Student: A phenylalanine on a target strand sits at the heart of this site. The target, named Putative small protein, reads: MDINRNLSKEPESLFYYQPGDLVILKHAELNSPIMLVQEKVTRQFKQGGKICDMFKGMKCIWFDKNNVLQEAIFSTKDLQLYK

The starting nanobody, numbered sequentially, reads: EVQLVESGGGLVQPGGSLRLSCAASGFTFDSSVMAWFRQAPGKEREGVSGIFTKVGIPYYADSVKGRFTISSDNAKNTVYLQMNSLRPEDTAVYYCARYDLSYSSSSSTAEFQYWGKGTLVTVSS

Predicted structure:
């Protein structure tokens, strides 16, 4: 499978985002809230007796339609920068 | 030390206007989430308006859309709430709040970490 061809036809996603970046969901079309990146999320696991970190996603926050601040963790593949 | 100081509350007639200010100190304003909340007697505190200060993107509760305008002056570390066409049901203590992006949440909900003491707004004839 040619992953590079597929990437050239889709909205750009970054490998990581920085705290304070504005992002939207790449494939949510017109319904994505504008979200603010808060932090990188990792999960620890053991490998050969050592503790290692596995990247899980970016914690993002946004105001919902009722002006309530929400948070969730998103894979970077699902995100793109908002301008 | 983070401090949030509200001002601009007072007594106003229905249909009148007030402008609230929230002067902030002790942090860098450029990547903050700032919000106004209000609490009327006997009611739960509710969100009124919020802003991502980096780009000035505003958010509003439906009950205040078209009447209230949130803005920020990042050079002065100040957030404003312009309240127009005030109604008796807008009577409440208004609180300024800040969500610090560097503060790790221990729960599944995003909760504002810093709060002002509040400023009273009374809308009465």
């Amino acid at each position: 499978m040619d992953i590079n061809r597929n990437l050239s036809k889709e909205p750009e996603s970054l490998f990581y985002y920085q705290p304070g970046d504005l992002v939207i969901l790449k494939h949510a079309e017109l319904n994505s809230p504008i979200m603010l990146v808060q932090e990188k999320v990792t999960r620890q696991f053991k490998q050969g007796g050592k503790i290692c970190d596995m990247f899980k996603g970016m914690k993002c926050i946004w105001f919902d339609k009722n002006n309530v601040l929400q948070e969730a963790i998103f894979s970077t593949k699902d995100l793109q920068l908002y301008k | 030390e983070v401090q949030l100081v509200e001002s601009g509350g007072g007594l106003v007639q229905p249909g009148g206007s007030l402008r609230l200010s929230c002067a902030a100190s002790g942090f860098t304003f450029d990547s903050s989430v700032m919000a106004w909340f209000r609490q009327a007697p006997g009611k739960e505190r509710e969100g009124v308006s919020g802003i991502f200060t980096k780009v000035g993107i505003p958010y509003y509760a439906d009950s205040v859309k078209g009447r209230f305008t949130i803005s920020s002056d990042n050079a002065k570390n100040t957030v404003y709430l312009q309240m127009n066409s005030l109604r008796p049901e807008d009577t409440a203590v208004y609180y300024c709040a800040r969500y610090d992006l560097s503060y790790s949440s221990s729960s599944s909900t995003a909760e504002f970490q810093y709060w002002g003491k509040g400023t009273l707004v009374t809308v009465s004839s």

Tutor: Every structure and binding effect here is computed, not measured. Mutations are always in the binder, each mutant being built on and compared with the current lead, initially this nanobody.

Student: Take phenylalanine in place of Tyr59, tyrosine in place of Thr109 and glycine in place of Ala110. Tyr59 hydrogen-bonds to target Ile34's backbone and contacts Phe63; Thr109 grazes target Glu71, while Ala110 meets it and Leu69. Does this outperform the lead?

Tutor: No, it is predicted to underperform, with no reliable pose. Losing tyrosine's hydroxyl or loosening CDR3 may contribute.

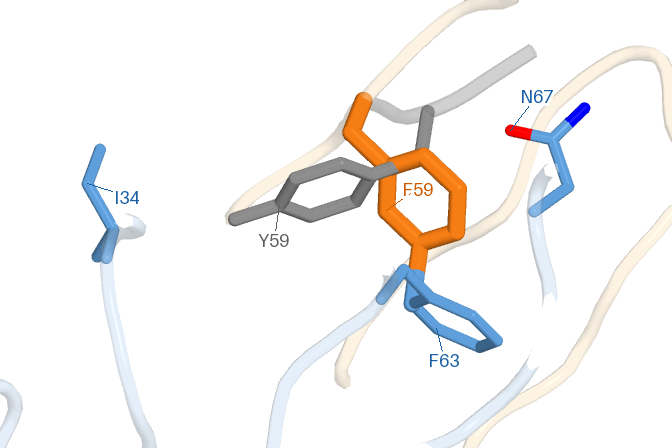
Phenylalanine (orange) in place of Tyr59 (gray), with target Ile34, Phe63 and Asn67 (blue). Throughout, dashed lines are the polar contacts of just the one model drawn; the discussion ignores those that don't recur across predictions.

Student: What affinity change is expected from leucine in place of Gly50, aspartate in place of Ser107 and proline in place of Ala110? Gly50 skims target Phe63 and Asn67; the others adjoin target Glu71.

Tutor: A decrease. The pose is uncertain, but proline lacks a backbone NH, which could hinder pairing with a target strand.

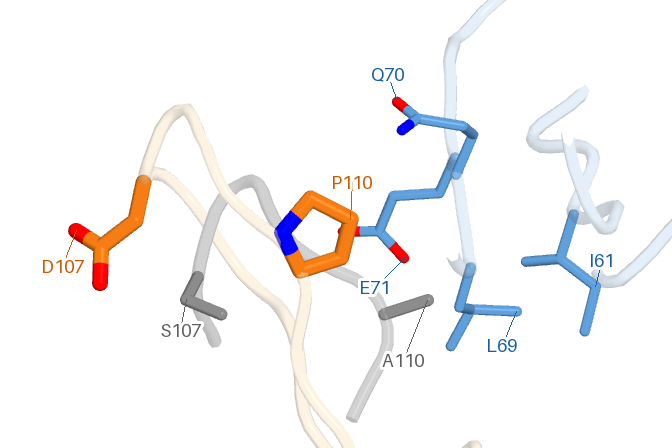
Proline in place of Ala110 and aspartate in place of Ser107, with target Leu69 and Glu71.

Student: Is valine in place of Ile51, with leucine in place of Phe52, worth synthesizing for tighter binding? In CDR2, Ile51 brushes target Phe63, and Phe52 rests against target Leu22, Leu36 and Phe63.

Tutor: No, predicted binding is worse. No clear pose emerges; leucine may cover that hydrophobic patch less fully.

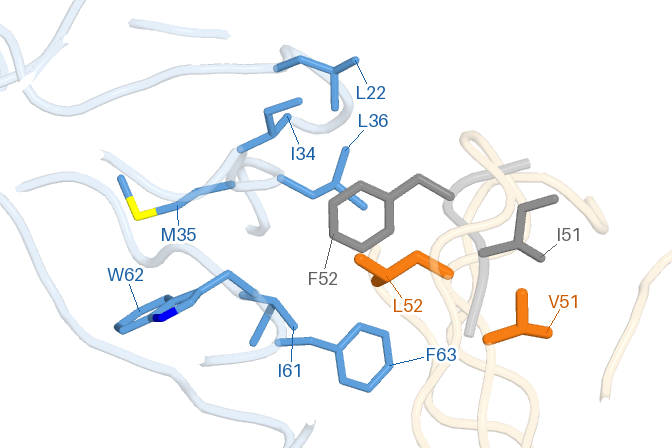
Leucine in place of Phe52 and valine in place of Ile51, with target Leu22, Leu36 and Phe63.

Student: Consider asparagine in place of Ile51, phenylalanine in place of Tyr59 and tryptophan in place of Phe112, which contacts target Phe63 and Leu69. True or false: this costs binding.

Tutor: True, as modelled. Without a dependable pose, crowding by tryptophan is only one possibility.

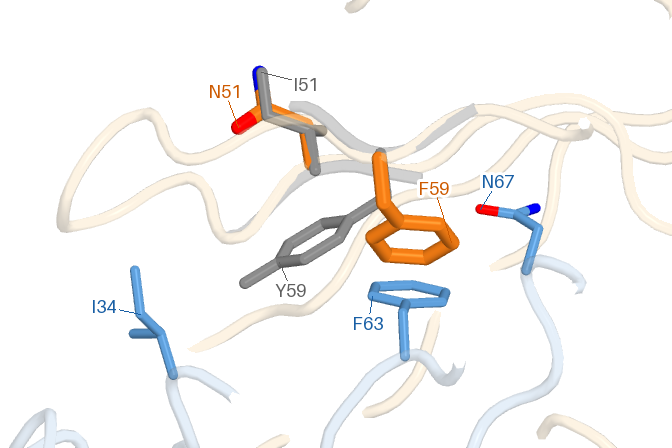
Phenylalanine in place of Tyr59 and asparagine in place of Ile51, overlaid on the earlier pose with target Ile34 and Phe63.

Student: What happens with phenylalanine in place of Ser104, leucine in place of Ser105 and serine in place of Thr109? The originals lightly touch a charged target patch: Glu39, Lys59 and Glu71.

Tutor: Predicted binding goes down. Placement is unclear, though greasy side chains may suit those charges poorly.

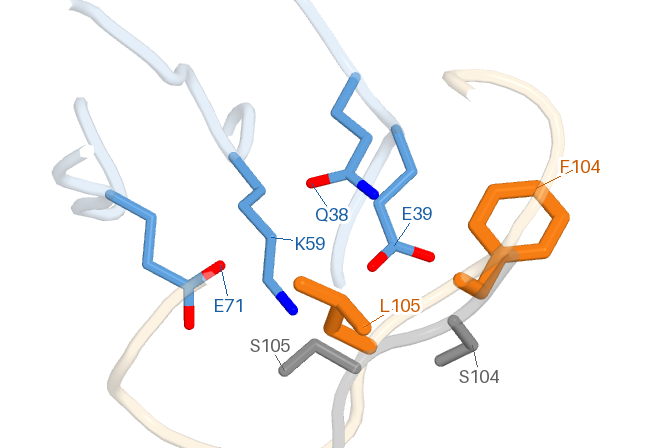
Phenylalanine in place of Ser104 and leucine in place of Ser105, with target Glu39, Lys59 and Glu71.

Student: Does aspartate in place of Gly50, with arginine in place of Lys54, beat the lead? Lys54 just reaches target Gly20.

Tutor: No, it underperforms in the prediction, without a settled pose. Burying a charge near target Phe63 could be costly.

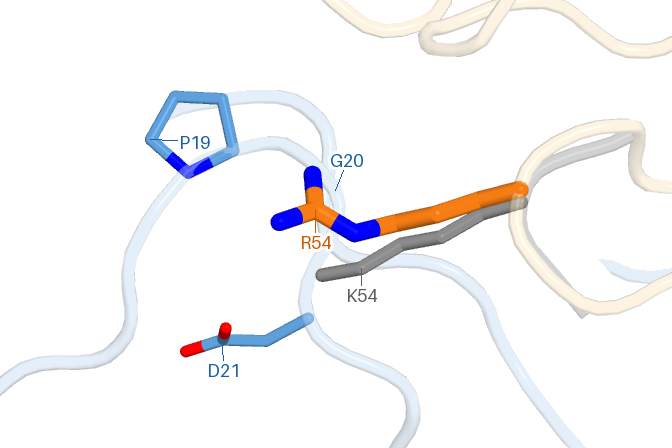
Arginine in place of Lys54, overlaid on the earlier pose with target Pro19, Gly20 and Asp21.

Student: How should affinity change with arginine in place of both Ile51 and Ser108, plus glutamine in place of Ser104? They graze target Phe63, Glu71 and Glu39, respectively.

Tutor: A decrease is expected. No trustworthy contacts are available to explain it.

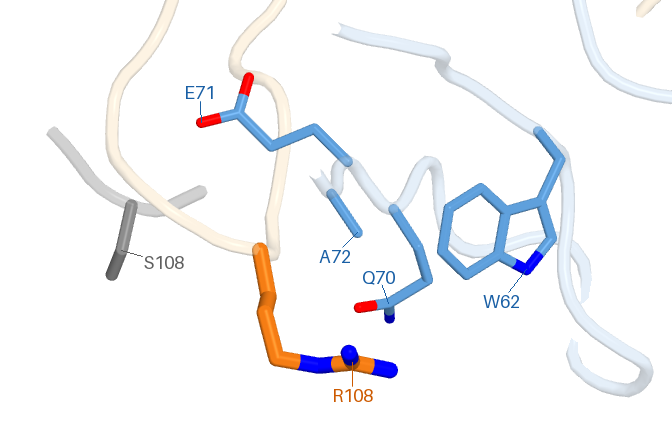
Arginine in place of Ser108, overlaid on the earlier pose with target Gln70 and Glu71.

Student: Is tyrosine in place of Gly50, with phenylalanine in place of Tyr103, worth making? Tyr103's backbone hydrogen-bonds to target Gln38.

Tutor: No, it is predicted to bind worse, with its pose unresolved. Leucine, aspartate and tyrosine at 50 all accompany losses, so space there may be tight.

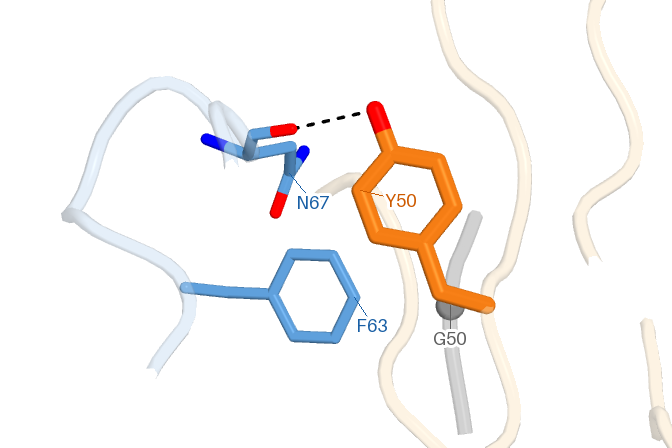
Tyrosine in place of Gly50, with target Phe63 and Asn67.

Student: Take serine in place of Tyr59, which bonds to target Ile34, and glycine in place of Ser108, beside target Glu71. True or false: binding suffers.

Tutor: False; predicted binding improves, making this the current lead. Ser59 still contacts target Phe63 and hydrogen-bonds to target Asn67, as does binder Gly50's backbone. Gly108's backbone bonds to target Glu71, and binder Ile57 reaches target Tyr82. Smaller residues may allow a closer approach.

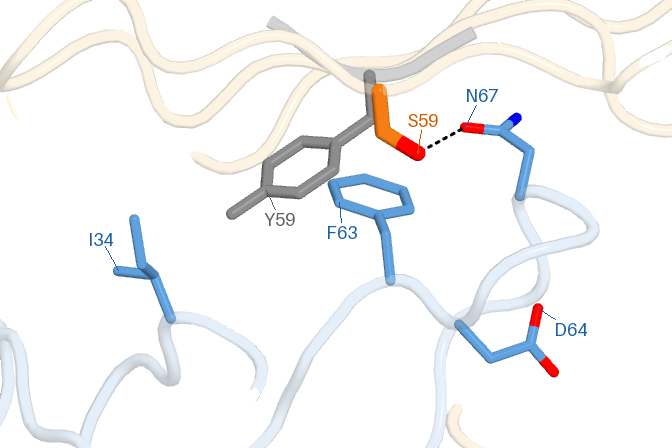
Serine in place of Tyr59, with target Ile34, Phe63 and Asn67.

Student: What happens with proline in place of Thr53, leucine in place of Ile57 and glutamine in place of Ala110? Thr53 has no lasting contact, Ile57 meets target Ile34 and Tyr82, and Ala110 touches and pairs backbones with target Leu69.

Tutor: Computed binding goes up, and this becomes the current lead. Gln110 keeps that pairing and extends along target Gln70 and Glu71, while Leu57 retains only Ile34. Binder Phe52 trades target Leu22 for Ile61 and Trp62. Broader packing may outweigh the hydrogen bonds lost at binder Gly50 and Lys54.

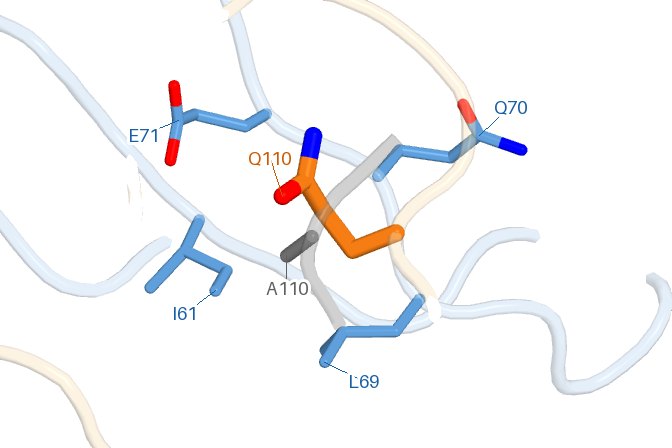
Glutamine in place of Ala110, with target Leu69, Gln70 and Glu71.

Student: Consider asparagine in place of Ile51, aspartate in place of Ser59 and valine in place of Tyr99, which lies against target Ile61 and Leu69. Does this outperform the lead?

Tutor: No, it is predicted to do far worse, lacking a credible pose. Valine may leave a gap, and aspartate could bring charge against target Phe63.

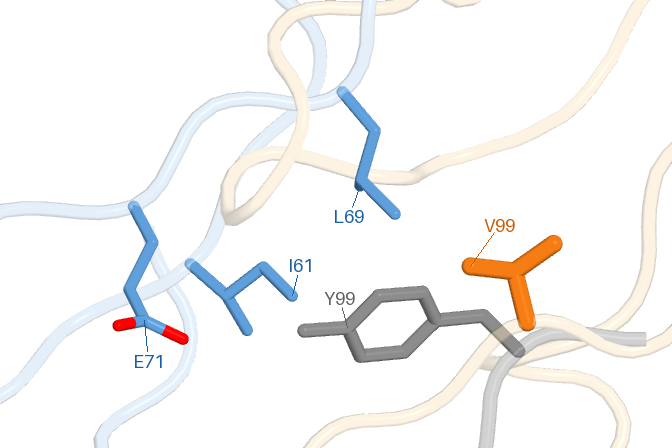
Valine in place of Tyr99, overlaid on the earlier pose with target Ile61, Leu69 and Glu71.

Student: What change is expected from leucine in place of both Ile51 and Phe112? The former skims target Phe63; the latter covers it and Leu69.

Tutor: A large decrease in predicted affinity. Leu51 still skims Phe63, but Leu112 loses steady contact, and binder Thr109 and Gln110 lose backbone hydrogen bonds. The ring may brace CDR3 against the target.

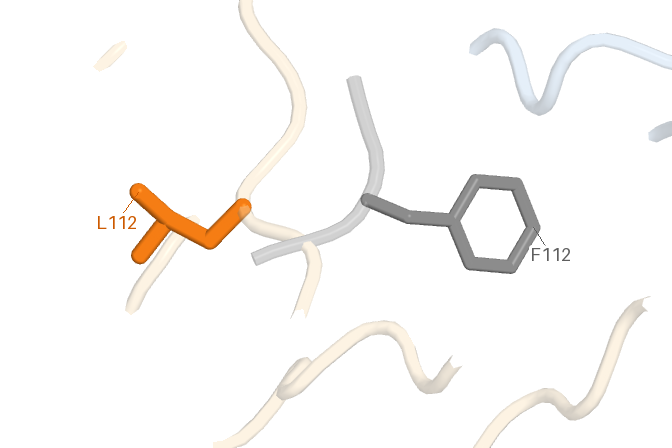
Leucine in place of Phe112, with the old binder overlaid on the new pose and no target residue near enough to draw.

Student: Is leucine in place of Phe29, with serine in place of both Lys54 and Tyr103, worth synthesizing? None now touches the target consistently.

Tutor: Likely yes: predicted binding improves, giving a new current lead. Only Ser54 brushes the target, at Leu36, so contacts don't explain the gain.

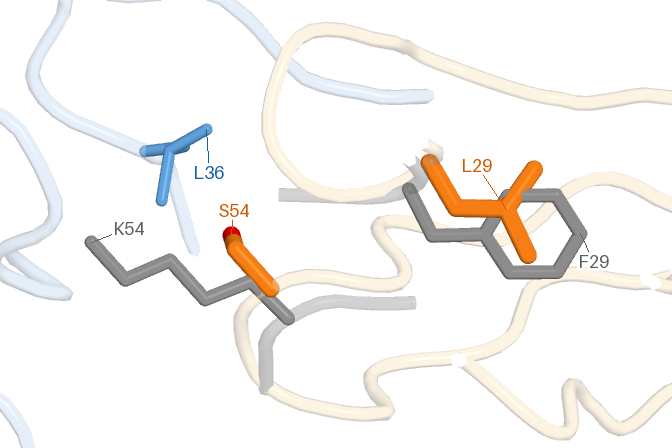
Serine in place of Lys54 and leucine in place of Phe29, with target Leu36.

Student: Take valine in place of Phe52 and phenylalanine in place of Tyr99. Phe52 spans target Leu36, Ile61, Trp62 and Phe63; Tyr99 now hydrogen-bonds to target Glu71. True or false: binding is lost.

Tutor: True, and the predicted loss is large. No firm pose remains; reduced hydrophobic coverage and the missing hydroxyl are both plausible causes.

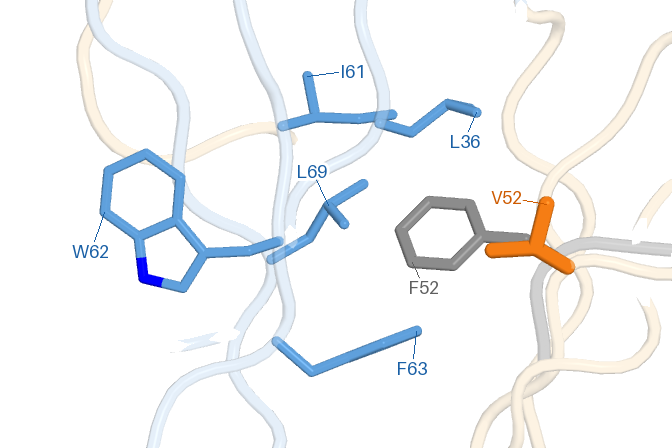
Valine in place of Phe52, with target Leu36, Ile61, Trp62 and Phe63.

Student: What happens with arginine in place of Ser59, tyrosine in place of Leu101 and isoleucine in place of Thr109? Leu101 nestles against target Leu36, Gln38 and Ile61; Ser59 and Thr109 hydrogen-bond to target Asn67 and Gln70, respectively.

Tutor: Modelled binding falls sharply, with no convincing placement. The bulkier residues may not fit.

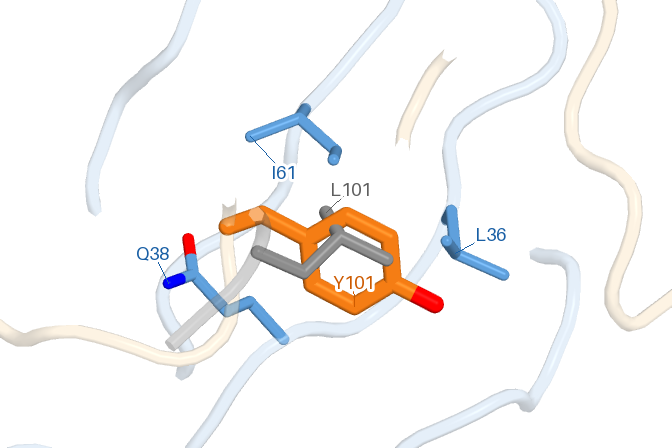
Tyrosine in place of Leu101, with target Leu36, Gln38 and Ile61.

Student: Consider tyrosine in place of Ser59, isoleucine in place of Thr109 and alanine in place of Gln110. The originals engage target Asn67 and Leu69 through Glu71. Does this beat the lead?

Tutor: No, it is predicted to underperform. Tyr59 regains target Ile34, Ile109 meets target Val68, and Ala110 keeps its backbone pairing. Losing their predecessors' links to target Asn67 and Gln70 may matter more.

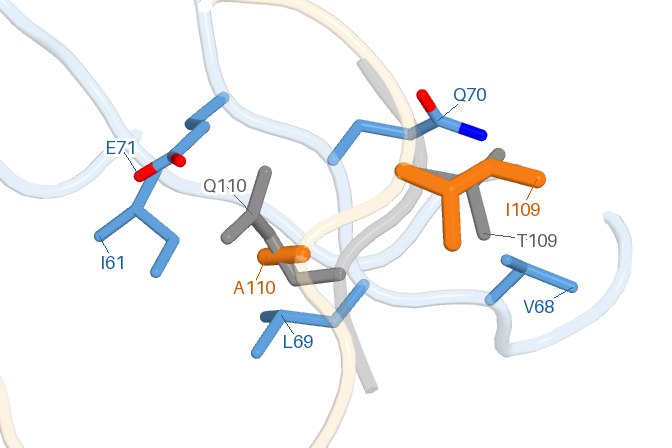
Alanine in place of Gln110 and isoleucine in place of Thr109, with target Val68, Leu69 and Gln70.

Student: At those same contacts, what affinity change is expected from tyrosine in place of Ser59 and leucine in place of Gln110?

Tutor: A predicted decrease. Leu110 keeps glutamine's contacts and adds target Ile61, but Tyr59 bonds to target Ile34 instead of Asn67, and binder Tyr99 loses its bond to target Glu71. Extra packing apparently fails to compensate.

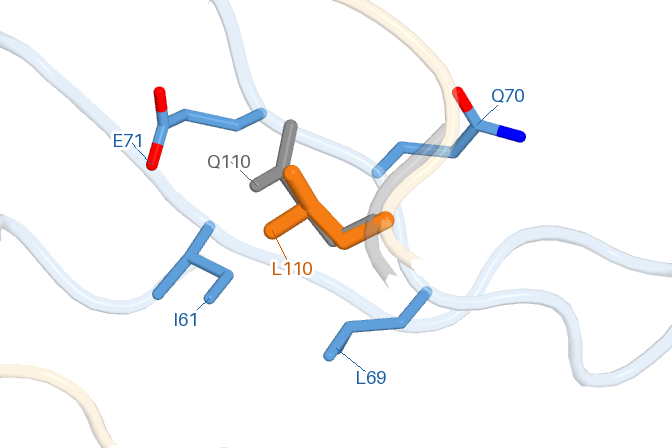
Leucine in place of Gln110, with target Ile61, Leu69, Gln70 and Glu71.

Student: Which design comes out best?

Tutor: The one carrying Leu29, Pro53, Ser54, Leu57, Ser59, Ser103, Gly108 and Gln110. It is predicted to bind far better than the start, with moderate confidence in its interface: EVQLVESGGGLVQPGGSLRLSCAASGFTLDSSVMAWFRQAPGKEREGVSGIFPSVGLPSYADSVKGRFTISSDNAKNTVYLQMNSLRPEDTAVYYCARYDLSSSSSSGTQEFQYWGKGTLVTVSS

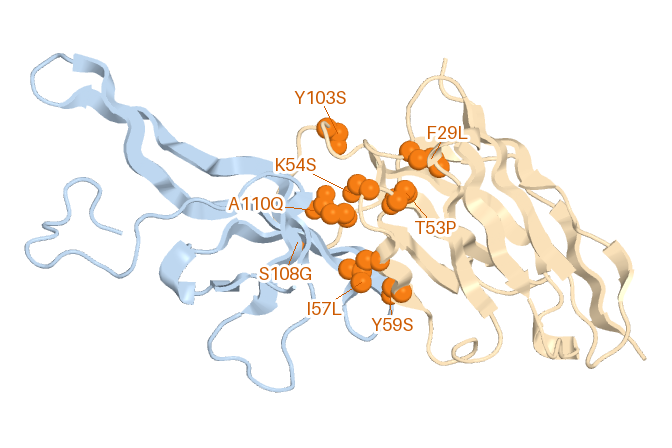
The final complex, with target pale blue, binder pale orange and mutated side chains as orange spheres.

Student: What does this target want from a binder?

Tutor: The predictions favor hydrophobic cover over target Leu36, Ile61, Phe63 and Leu69, supplied by the binder's aromatic Phe52, Tyr99 and Phe112 and aliphatic Val33 and Leu101. Alongside, they favor a small polar residue at binder position 59, facing target Asn67, and binder Gly108, Thr109 and Gln110 hydrogen-bonding along the target strand from Leu69 to Glu71.

Because mutations come in groups, individual preferences remain inferences. Still, the predictions argue against shrinking those three aromatics, enlarging binder positions 50, 59 or 101, and giving up hydrogen bonds for extra hydrophobic contact.